User: How can a small helical binder grip a site where aromatic rings sit beside charged and polar groups, so that it has to cover the rings without burying an unpaired charge? The target is a YolD-like protein from Bacillales, and the binder has 79 residues.

Target sequence: MRQLNLFELEFEQHQPKFQLMDTVKVILIDEQLDSETYHYRKFYEAHIINKAGEITNIHISPAGVTYEVDIYGAKYYLLEEELI

Starting binder: SPELEYLLRRFKEIDDQFFARELAKLPGEDAANPFIATQLARRIFRRAMKIFKALVARLQAGGGLTPEDVLTRLVEAMN

Predicted complex (target, then binder):
């Protein structure tokens, strides 16, 4: 049985759900879950909601995972909770 | 409502201005990194929207604010 150190345990929750070249669909995050992301996306980027795109880059930090998604030739930077 | 639509349009202009100002303070390599720029944009928007919502609530409650007072106070709070 493999032992995880504290560093590995602290970052285990930030393993990316998606990988490069995956096709994903943008959803509007539940406002109750993340009101600020809900409003930001609706305010500035409503046109990409329910659109599909390809993962072209992945950024992992202590705050979480952010994806660069190509949607019709433009790049968007989306949280893991905004994709399915 | 036409008044809220006006305020949201002006909010977008103000948020864009503060984002641009803060982005210009970053080293060029950080400002060119879209993951860093996105985090900054969300941080500025989070703060601006929180203040804006509170001021709009006071306006709608009849607290003696005008729409221009909301915008002026937003800019002051963001400085």
């Amino acid at each position: 049985m493999r032992q995880l150190n504290l560093f590995e345990l602290e970052f285990e929750q930030h393993q990316p759900k998606f990988q490069l070249m995956d096709t994903v669909k943008v959803i509007l995050i539940d406002e109750q879950l993340d009101s600020e992301t809900y409003h930001y996306r609706k305010f500035y980027e409503a046109h990409i909601i329910n659109k599909a795109g390809e993962i072209t880059n992945i950024h992992i930090s202590p705050a979480g995972v952010t994806y660069e998604v190509d949607i019709y030739g433009a790049k968007y930077y989306l949280l893991e909770e905004e994709l399915i | 409502s036409p008044e809220l639509e006006y305020l949201l349009r002006r909010f977008k202009e103000i948020d864009d201005q503060f984002f641009a100002r803060e982005l210009a303070k970053l080293p060029g390599e950080d400002a060119a990194n879209p993951f860093i720029a996105t985090q900054l944009a969300r941080r500025i928007f989070r703060r601006a929207m929180k203040i804006f919502k509170a001021l709009v609530a006071r306006l709608q409650a009849g607290g003696g604010l005008t729409p221009e007072d909301v915008l002026t106070r937003l800019v002051e709070a963001m400085n």

Model: The starting design uses two helices. On binder helix 1, L8, F11 and K12 lie against target F43, and D15 hydrogen-bonds to target Y44. On binder helix 3, F45 sits among target H39, Y40, F43 and Y44, R46 pairs with target E36, and P34, F35 and T38 cover target Y77 on a strand. Every structure here, and every gain, loss or tie, is a computed estimate rather than a measurement.

User: What does the first trial, A41->K/K53->R/L59->K, do?

Model: It outperforms the start in silico and becomes the working design. Binder A41 only grazes target Y40, whereas K41 lies against both Y40 and Y44, plausibly because its long hydrocarbon stem reaches the rings. Binder R53 keeps the hydrogen bond to target H39, and position 59 has no lasting contact. The lysine at 41 is a tempting explanation, but it is not tested alone.

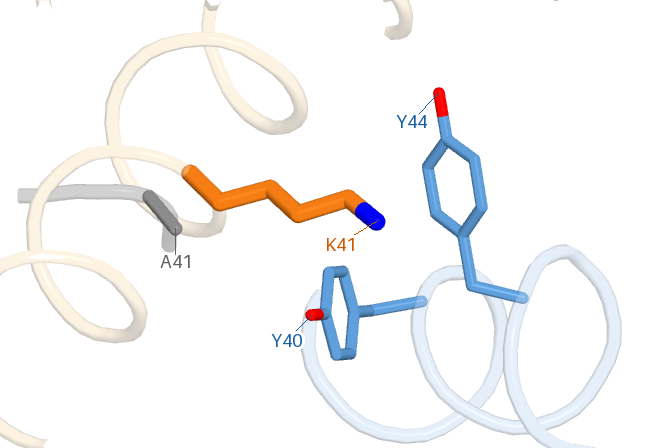
A41->K beside target Y40 and Y44, with the old side chain gray, the new one orange and target residues blue. Only one of the repeated predictions is pictured each time, with dashes for its possible hydrogen bonds; only those that persist from model to model count as bonds in the text.

User: What about K12->Y/D15->F/T72->S?

Model: This underperforms the working design in silico and is dropped. Binder Y12 adds a hydrogen bond to the backbone of target H39, while F15 touches target Y44 without the aspartate's hydrogen bond. Binder position 72 makes no steady contact. Despite some gains elsewhere, binder F11 and F45 both lose target F43, so the two new rings together may disturb the existing packing.

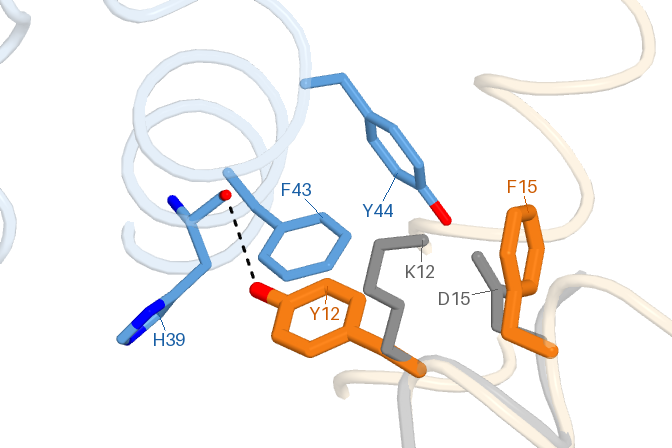
K12->Y/D15->F with target H39, F43 and Y44, the old binder laid onto the new pose.

User: And F11->Y/D16->E/F35->S/F45->P?

Model: It underperforms by a wide margin in silico, and no reliable complex is predicted. The edits remove binder F35 from target H59, T66 and Y77, and binder F45 from the target's aromatic cluster. Proline could also kink helix 3, though no single edit can be blamed.

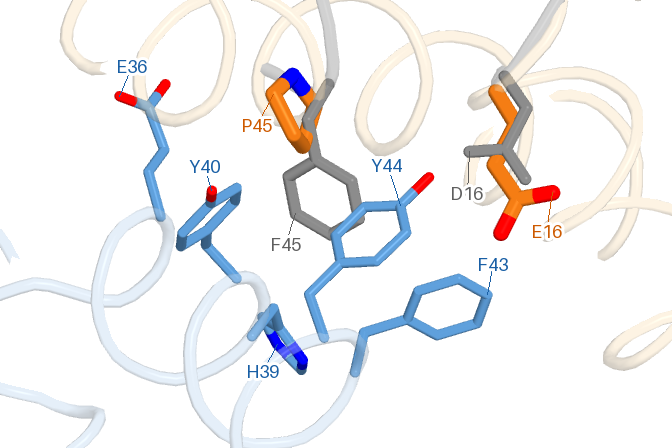
F45->P/D16->E laid onto the earlier pose, with target E36, H39, Y40, F43 and Y44.

User: How does F11->I/F35->M/R46->N fare?

Model: In silico it underperforms heavily, leaving the binder's placement uncertain. Binder F11 and F35 give up rings that meet target F43 and Y77, respectively, and position 46 loses its positive charge beside target E36. Hydrophobic character alone may not replace a flat ring, but the lost charge could matter as much.

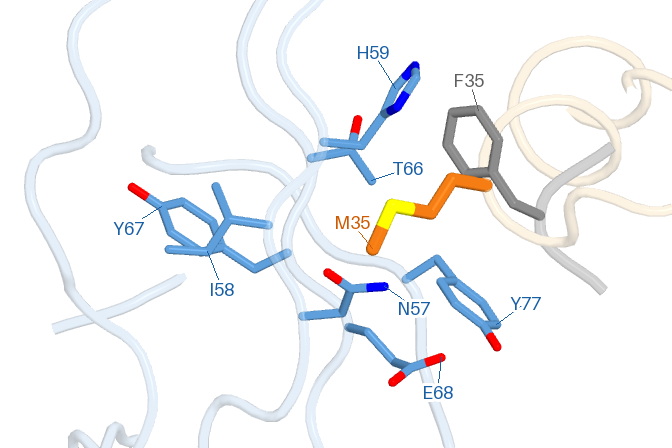
F35->M among target residues including H59, T66 and Y77.

User: What happens with K12->N/D15->N/F35->D/R53->D?

Model: The variant greatly underperforms in silico, with no dependable geometry to inspect. Binder D35 would bring a carboxylate where a ring covers target H59, T66 and Y77, and burying that charge is probably costly. The other edits alter the binder's partners for target H39, F43 and Y44, so the cause stays open.

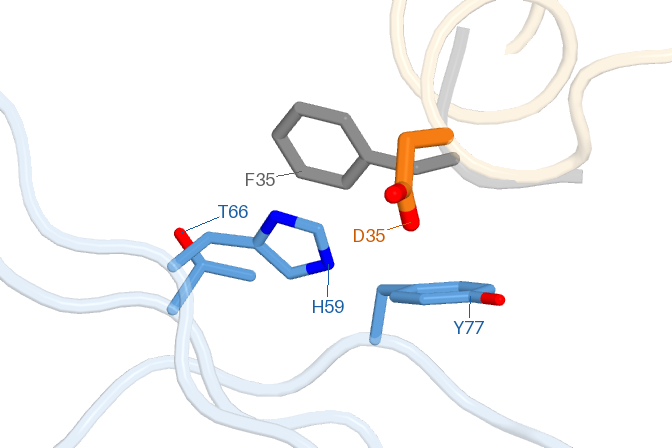
F35->D laid onto the earlier pose, with target H59, T66 and Y77.

User: What does P34->L do on its own?

Model: It underperforms sharply in silico, and the docking becomes uncertain. Binder P34 rests against target Y77 near the start of helix 3. Proline's compact ring and restricted backbone may shape that end of the helix in a way the bulkier, more flexible leucine cannot.

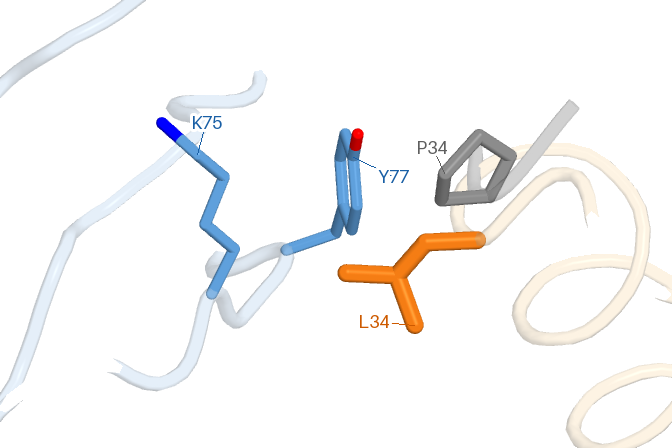
P34->L beside target K75 and Y77.

User: And D15->F on its own?

Model: It outperforms the working design by a large margin in silico and is carried forward. Binder F15 loses the hydrogen bond to target Y44 and only brushes that ring, so its own contacts explain little. Elsewhere, binder L8 gains contact with target H39, binder D16 settles against target Y44, and binder R46 forms a salt bridge with target D34. Removing a carboxylate beside the aromatic patch may let the interface seat better. The second trial includes this same edit, which suggests that its companions, probably K12->Y, spoil it there.

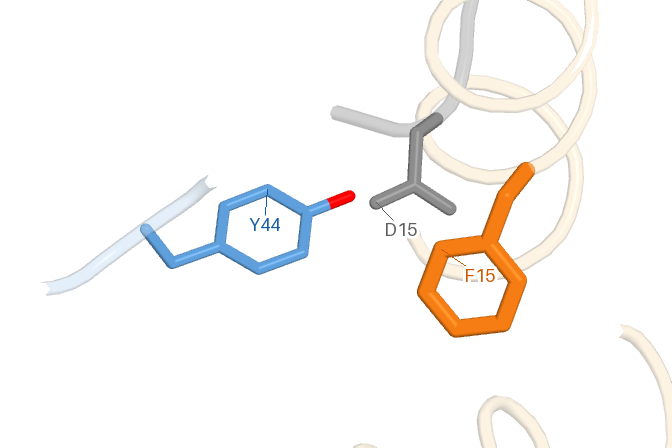
D15->F next to target Y44.

User: What comes of F11->M/T38->K/R42->A?

Model: It strongly underperforms the new working design in silico, yielding no trustworthy arrangement. Binder R42 sits near the like-charged target R41, but it also hydrogen-bonds to target T37 and leans on Y40, so alanine would remove useful contacts along with any repulsion. The binder also loses a ring beside target F43 and gains a charge beside target Y77, either of which could contribute.

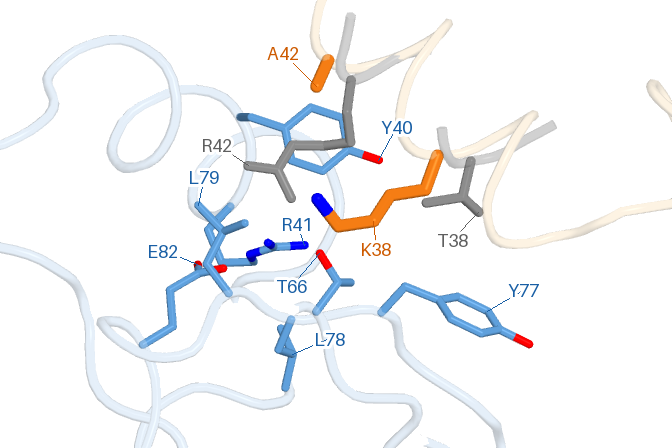
R42->A/T38->K with target residues including Y40, R41, Y77 and L79.

User: How about L8->F?

Model: The two designs are about level in silico, so L8 stays. Either side chain at this helix 1 position meets target H39 and F43, and the ring finds no new partner. A sizeable hydrophobic group seems to be enough.

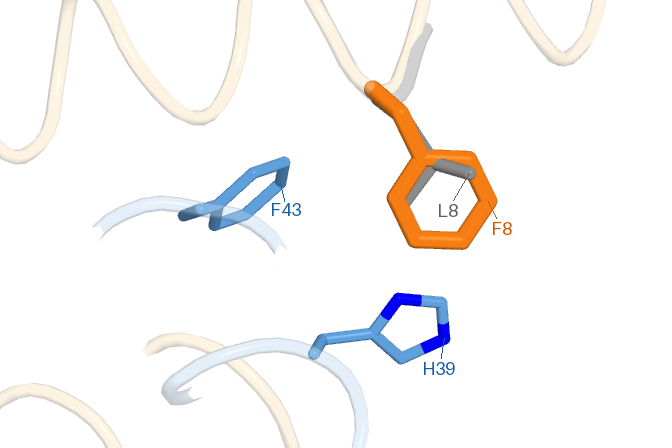
L8->F with target H39 and F43.

User: What is the result of Q17->R/D30->V/A37->V/I44->M?

Model: This set outperforms in silico, and all four edits join the working design. None of these binder positions touches the target steadily, before or after, so contacts do not explain the gain. An effect on the binder's own fold is possible.

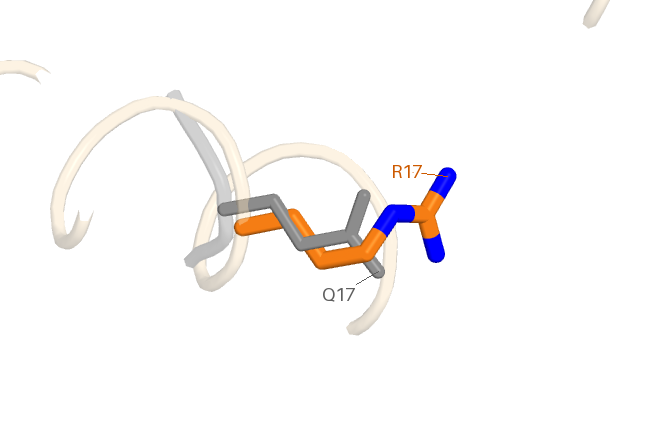
Q17->R, with no target residue close enough to be drawn.

User: And K12->M/F15->I/D16->M/R46->E?

Model: It underperforms severely in silico, with no convincing placement on the target. Binder R46 forms salt bridges with target D34 and E36, which a glutamate would be expected to repel. The helix 1 edits also rework the surface facing target Y44, removing the hydrogen bond from binder D16, so the charge reversal is only one suspect.

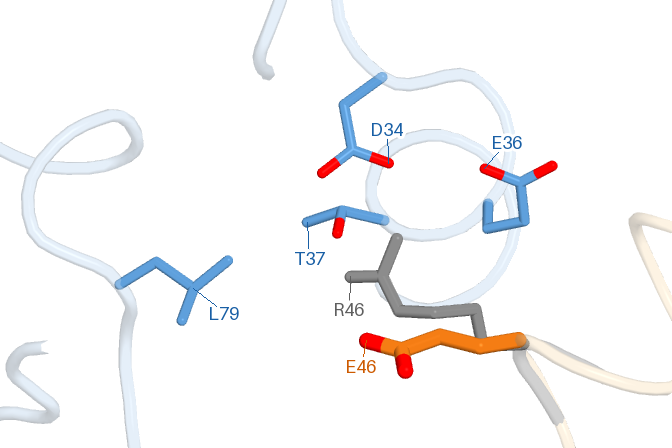
R46->E laid onto the earlier pose, with target D34, E36, T37 and L79.

User: Where does G28->P/K50->R/R53->K/T72->E land?

Model: It roughly ties with the working design in silico and is not kept. Binder R50 adds a salt bridge to target E36, while binder K53 retains the bridge to E36 and the hydrogen bond to target S35, with less packing. Binder positions 28 and 72 make no lasting contact. Exchanging one basic residue for another appears to preserve what this acidic edge needs.

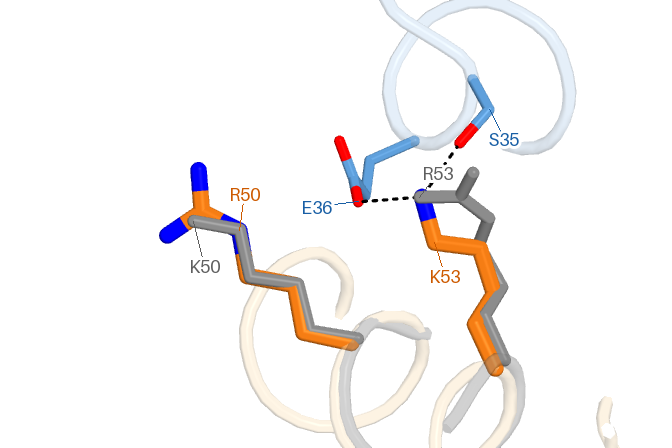
R53->K/K50->R beside target S35 and E36.

User: What about K12->V/D16->M/T38->M/Q39->S?

Model: This trial underperforms by a long way in silico, and the binder docks differently. Binder V12 and M16 no longer hold the target, leaving F43 and Y44 without those partners. Binder position 38 moves from target Y77 to E36, and binder S39 hydrogen-bonds to target D34 and T37. These new contacts apparently do not make up for the lost aromatic ones.

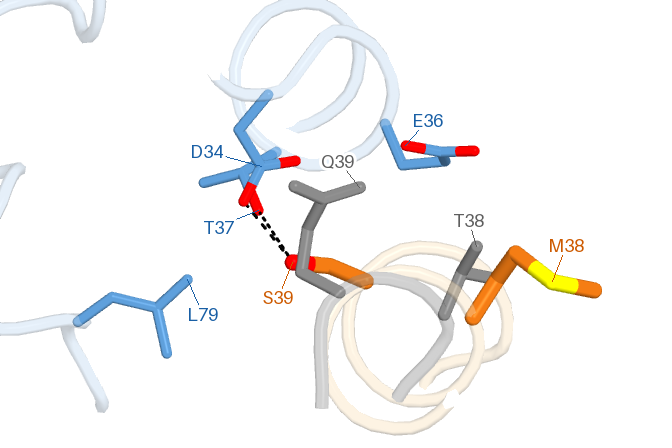
Q39->S/T38->M with target D34, E36, T37 and L79, the old binder laid onto the new pose.

User: How does R53->K/K59->M/T66->S compare?

Model: Little changes in silico, and the working design stands. Binder K53 again keeps the hydrogen bond to target S35 and the salt bridge to E36, while binder positions 59 and 66 have no steady target partner. A long, positive hydrogen-bond donor of either kind seems to serve at 53.

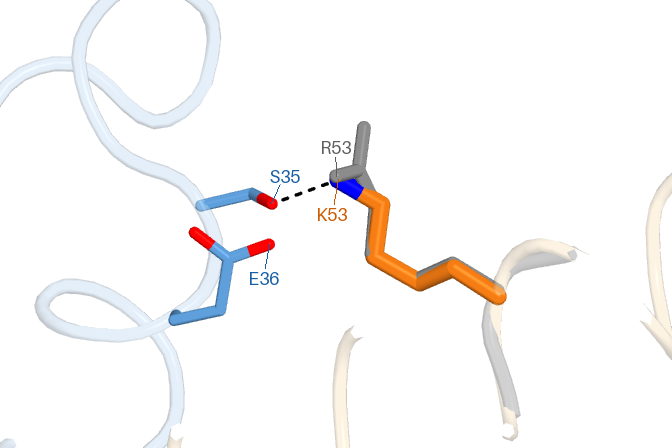
R53->K with target S35 and E36.

User: And K12->A/F35->Y/K41->R/R53->F?

Model: In silico, that combination underperforms drastically and gives no reliable complex. Binder F53 cannot supply the polar links to target S35 and E36, and binder A12 lacks the stem that reaches target F43 and Y44. The milder edits at binder positions 35 and 41 cannot be judged in this company.

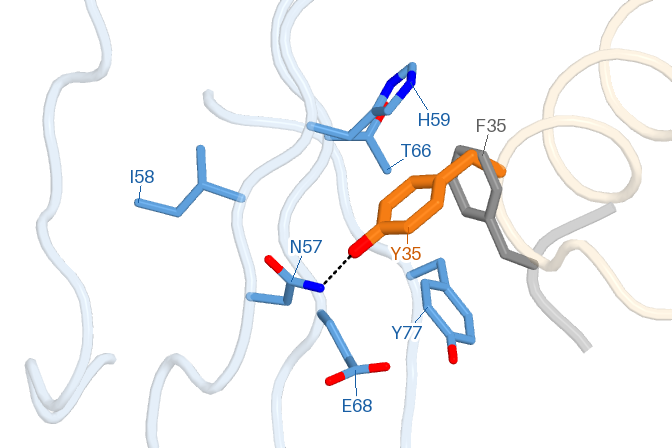
F35->Y among target residues including H59, T66 and Y77.

User: What does K12->G/T38->S/K41->V/F45->L do?

Model: It underperforms greatly in silico, with the binding geometry unresolved. Each edit shrinks a binder side chain that meets a target ring: Y77 for position 38, and members of the cluster around Y44 for the others. The combined loss of covered surface is a likely cause, and glycine may also loosen helix 1.

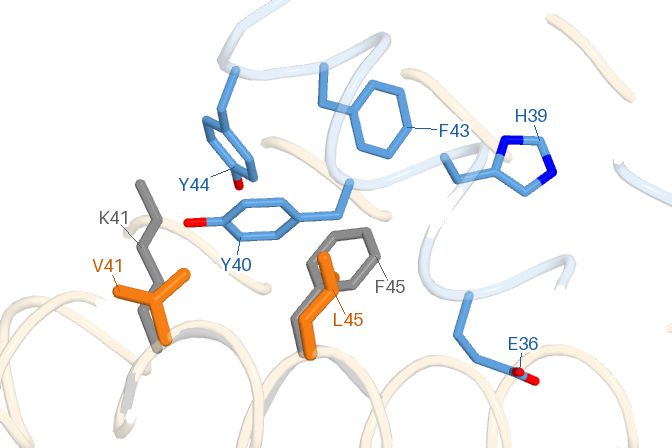
F45->L/K41->V laid onto the earlier pose, with target E36, H39, Y40, F43 and Y44.

User: What follows from L8->A/K41->R/R42->D/M49->F?

Model: The design underperforms steeply in silico, and its position on the target is unclear. Binder D42 might seem a better neighbor for target R41, but it is probably too short to replace the arginine's contacts with target T37, Y40 and L79. The binder also loses bulk at 8 and gains it at 49, both beside target H39, which confounds that reading.

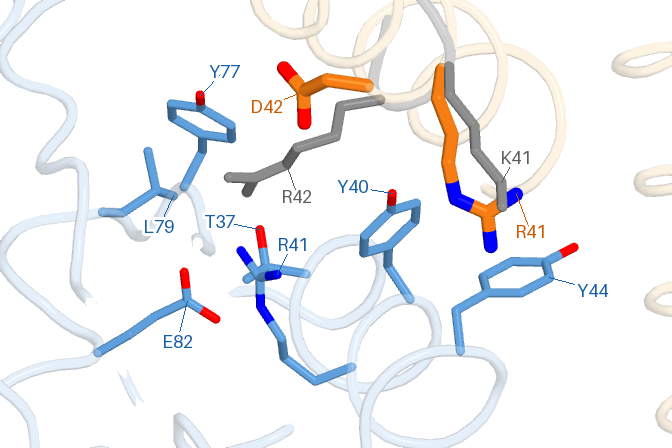
R42->D/K41->R laid onto the earlier pose, with target residues including T37, Y40, R41 and Y44.

User: How about K12->M/K50->R/R53->N?

Model: It underperforms by a large margin in silico. Binder M12 keeps target F43 but loses Y44, which binder F15 now meets more fully. Binder R50 only skims target E36, and binder N53 loses both the salt bridge to E36 and the hydrogen bond to target S35. Since K50->R appears in an earlier tie, the edits at 12 and 53 are the likelier causes.

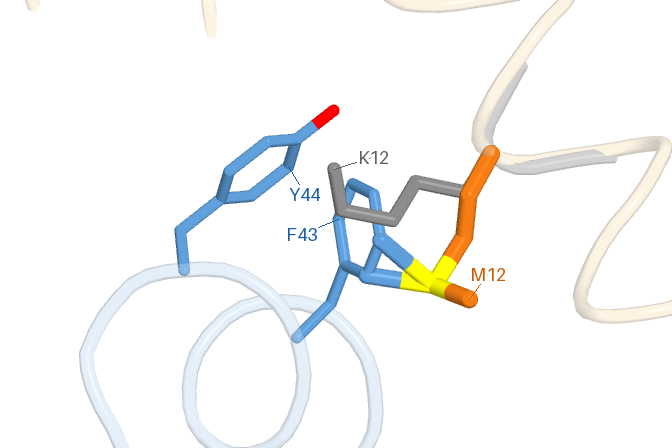
K12->M beside target F43 and Y44.

User: And D16->I/K41->Y/R46->N?

Model: This variant heavily underperforms in silico, without a credible docked structure. Binder I16 cannot hydrogen-bond to target Y44 through its side chain, and binder N46 cannot form salt bridges with target D34 and E36. Binder Y41 might also crowd target Y40 and Y44. Their effects cannot be separated.

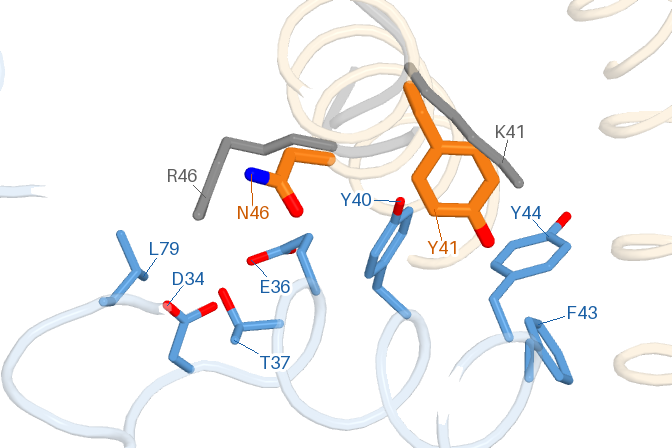
R46->N/K41->Y laid onto the earlier pose, with target residues including D34, E36, Y40 and Y44.

User: Which design comes out best overall?

Model: The working design carrying A41->K/K53->R/L59->K, D15->F and Q17->R/D30->V/A37->V/I44->M. It far outperforms the start in silico, and its interface is predicted with confidence.

Final binder: SPELEYLLRRFKEIFDRFFARELAKLPGEVAANPFIVTQLKRRMFRRAMKIFRALVARKQAGGGLTPEDVLTRLVEAMN

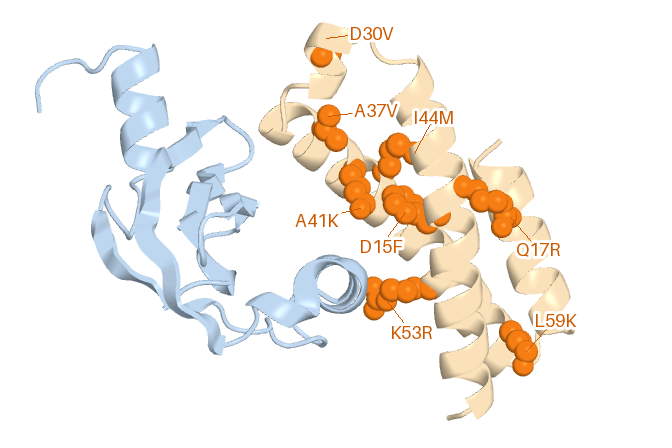
The whole final complex, with the target pale blue, the binder pale orange and side chains that differ from the start as orange spheres.

User: What does this target want from a binder?

Model: The predictions favor broad cover of target H39, Y40, F43 and Y44. The binder supplies it with rings at 11 and 45, leucine or phenylalanine at 8, long lysine stems at 12 and 41, and a hydrogen bond from D16. At binder position 15, phenylalanine is strongly preferred to aspartate. Over the strands around target Y77, the favored designs keep binder F35 and T38, and P34 is preferred to leucine even though it is not among the final design's steady contacts.

The predictions also favor positive charge facing target D34 and E36, from binder R46 and either lysine or arginine at 50 and 53. Nearby, binder R42 reaches target T37, and binder M49 lies against target E36 and H39. They disfavor sets of edits that shrink the side chains covering the rings, put helix breakers mid-helix, or neutralize or reverse those basic residues. Most of these warnings come from combined edits, so they apply more firmly to each patch than to any one position.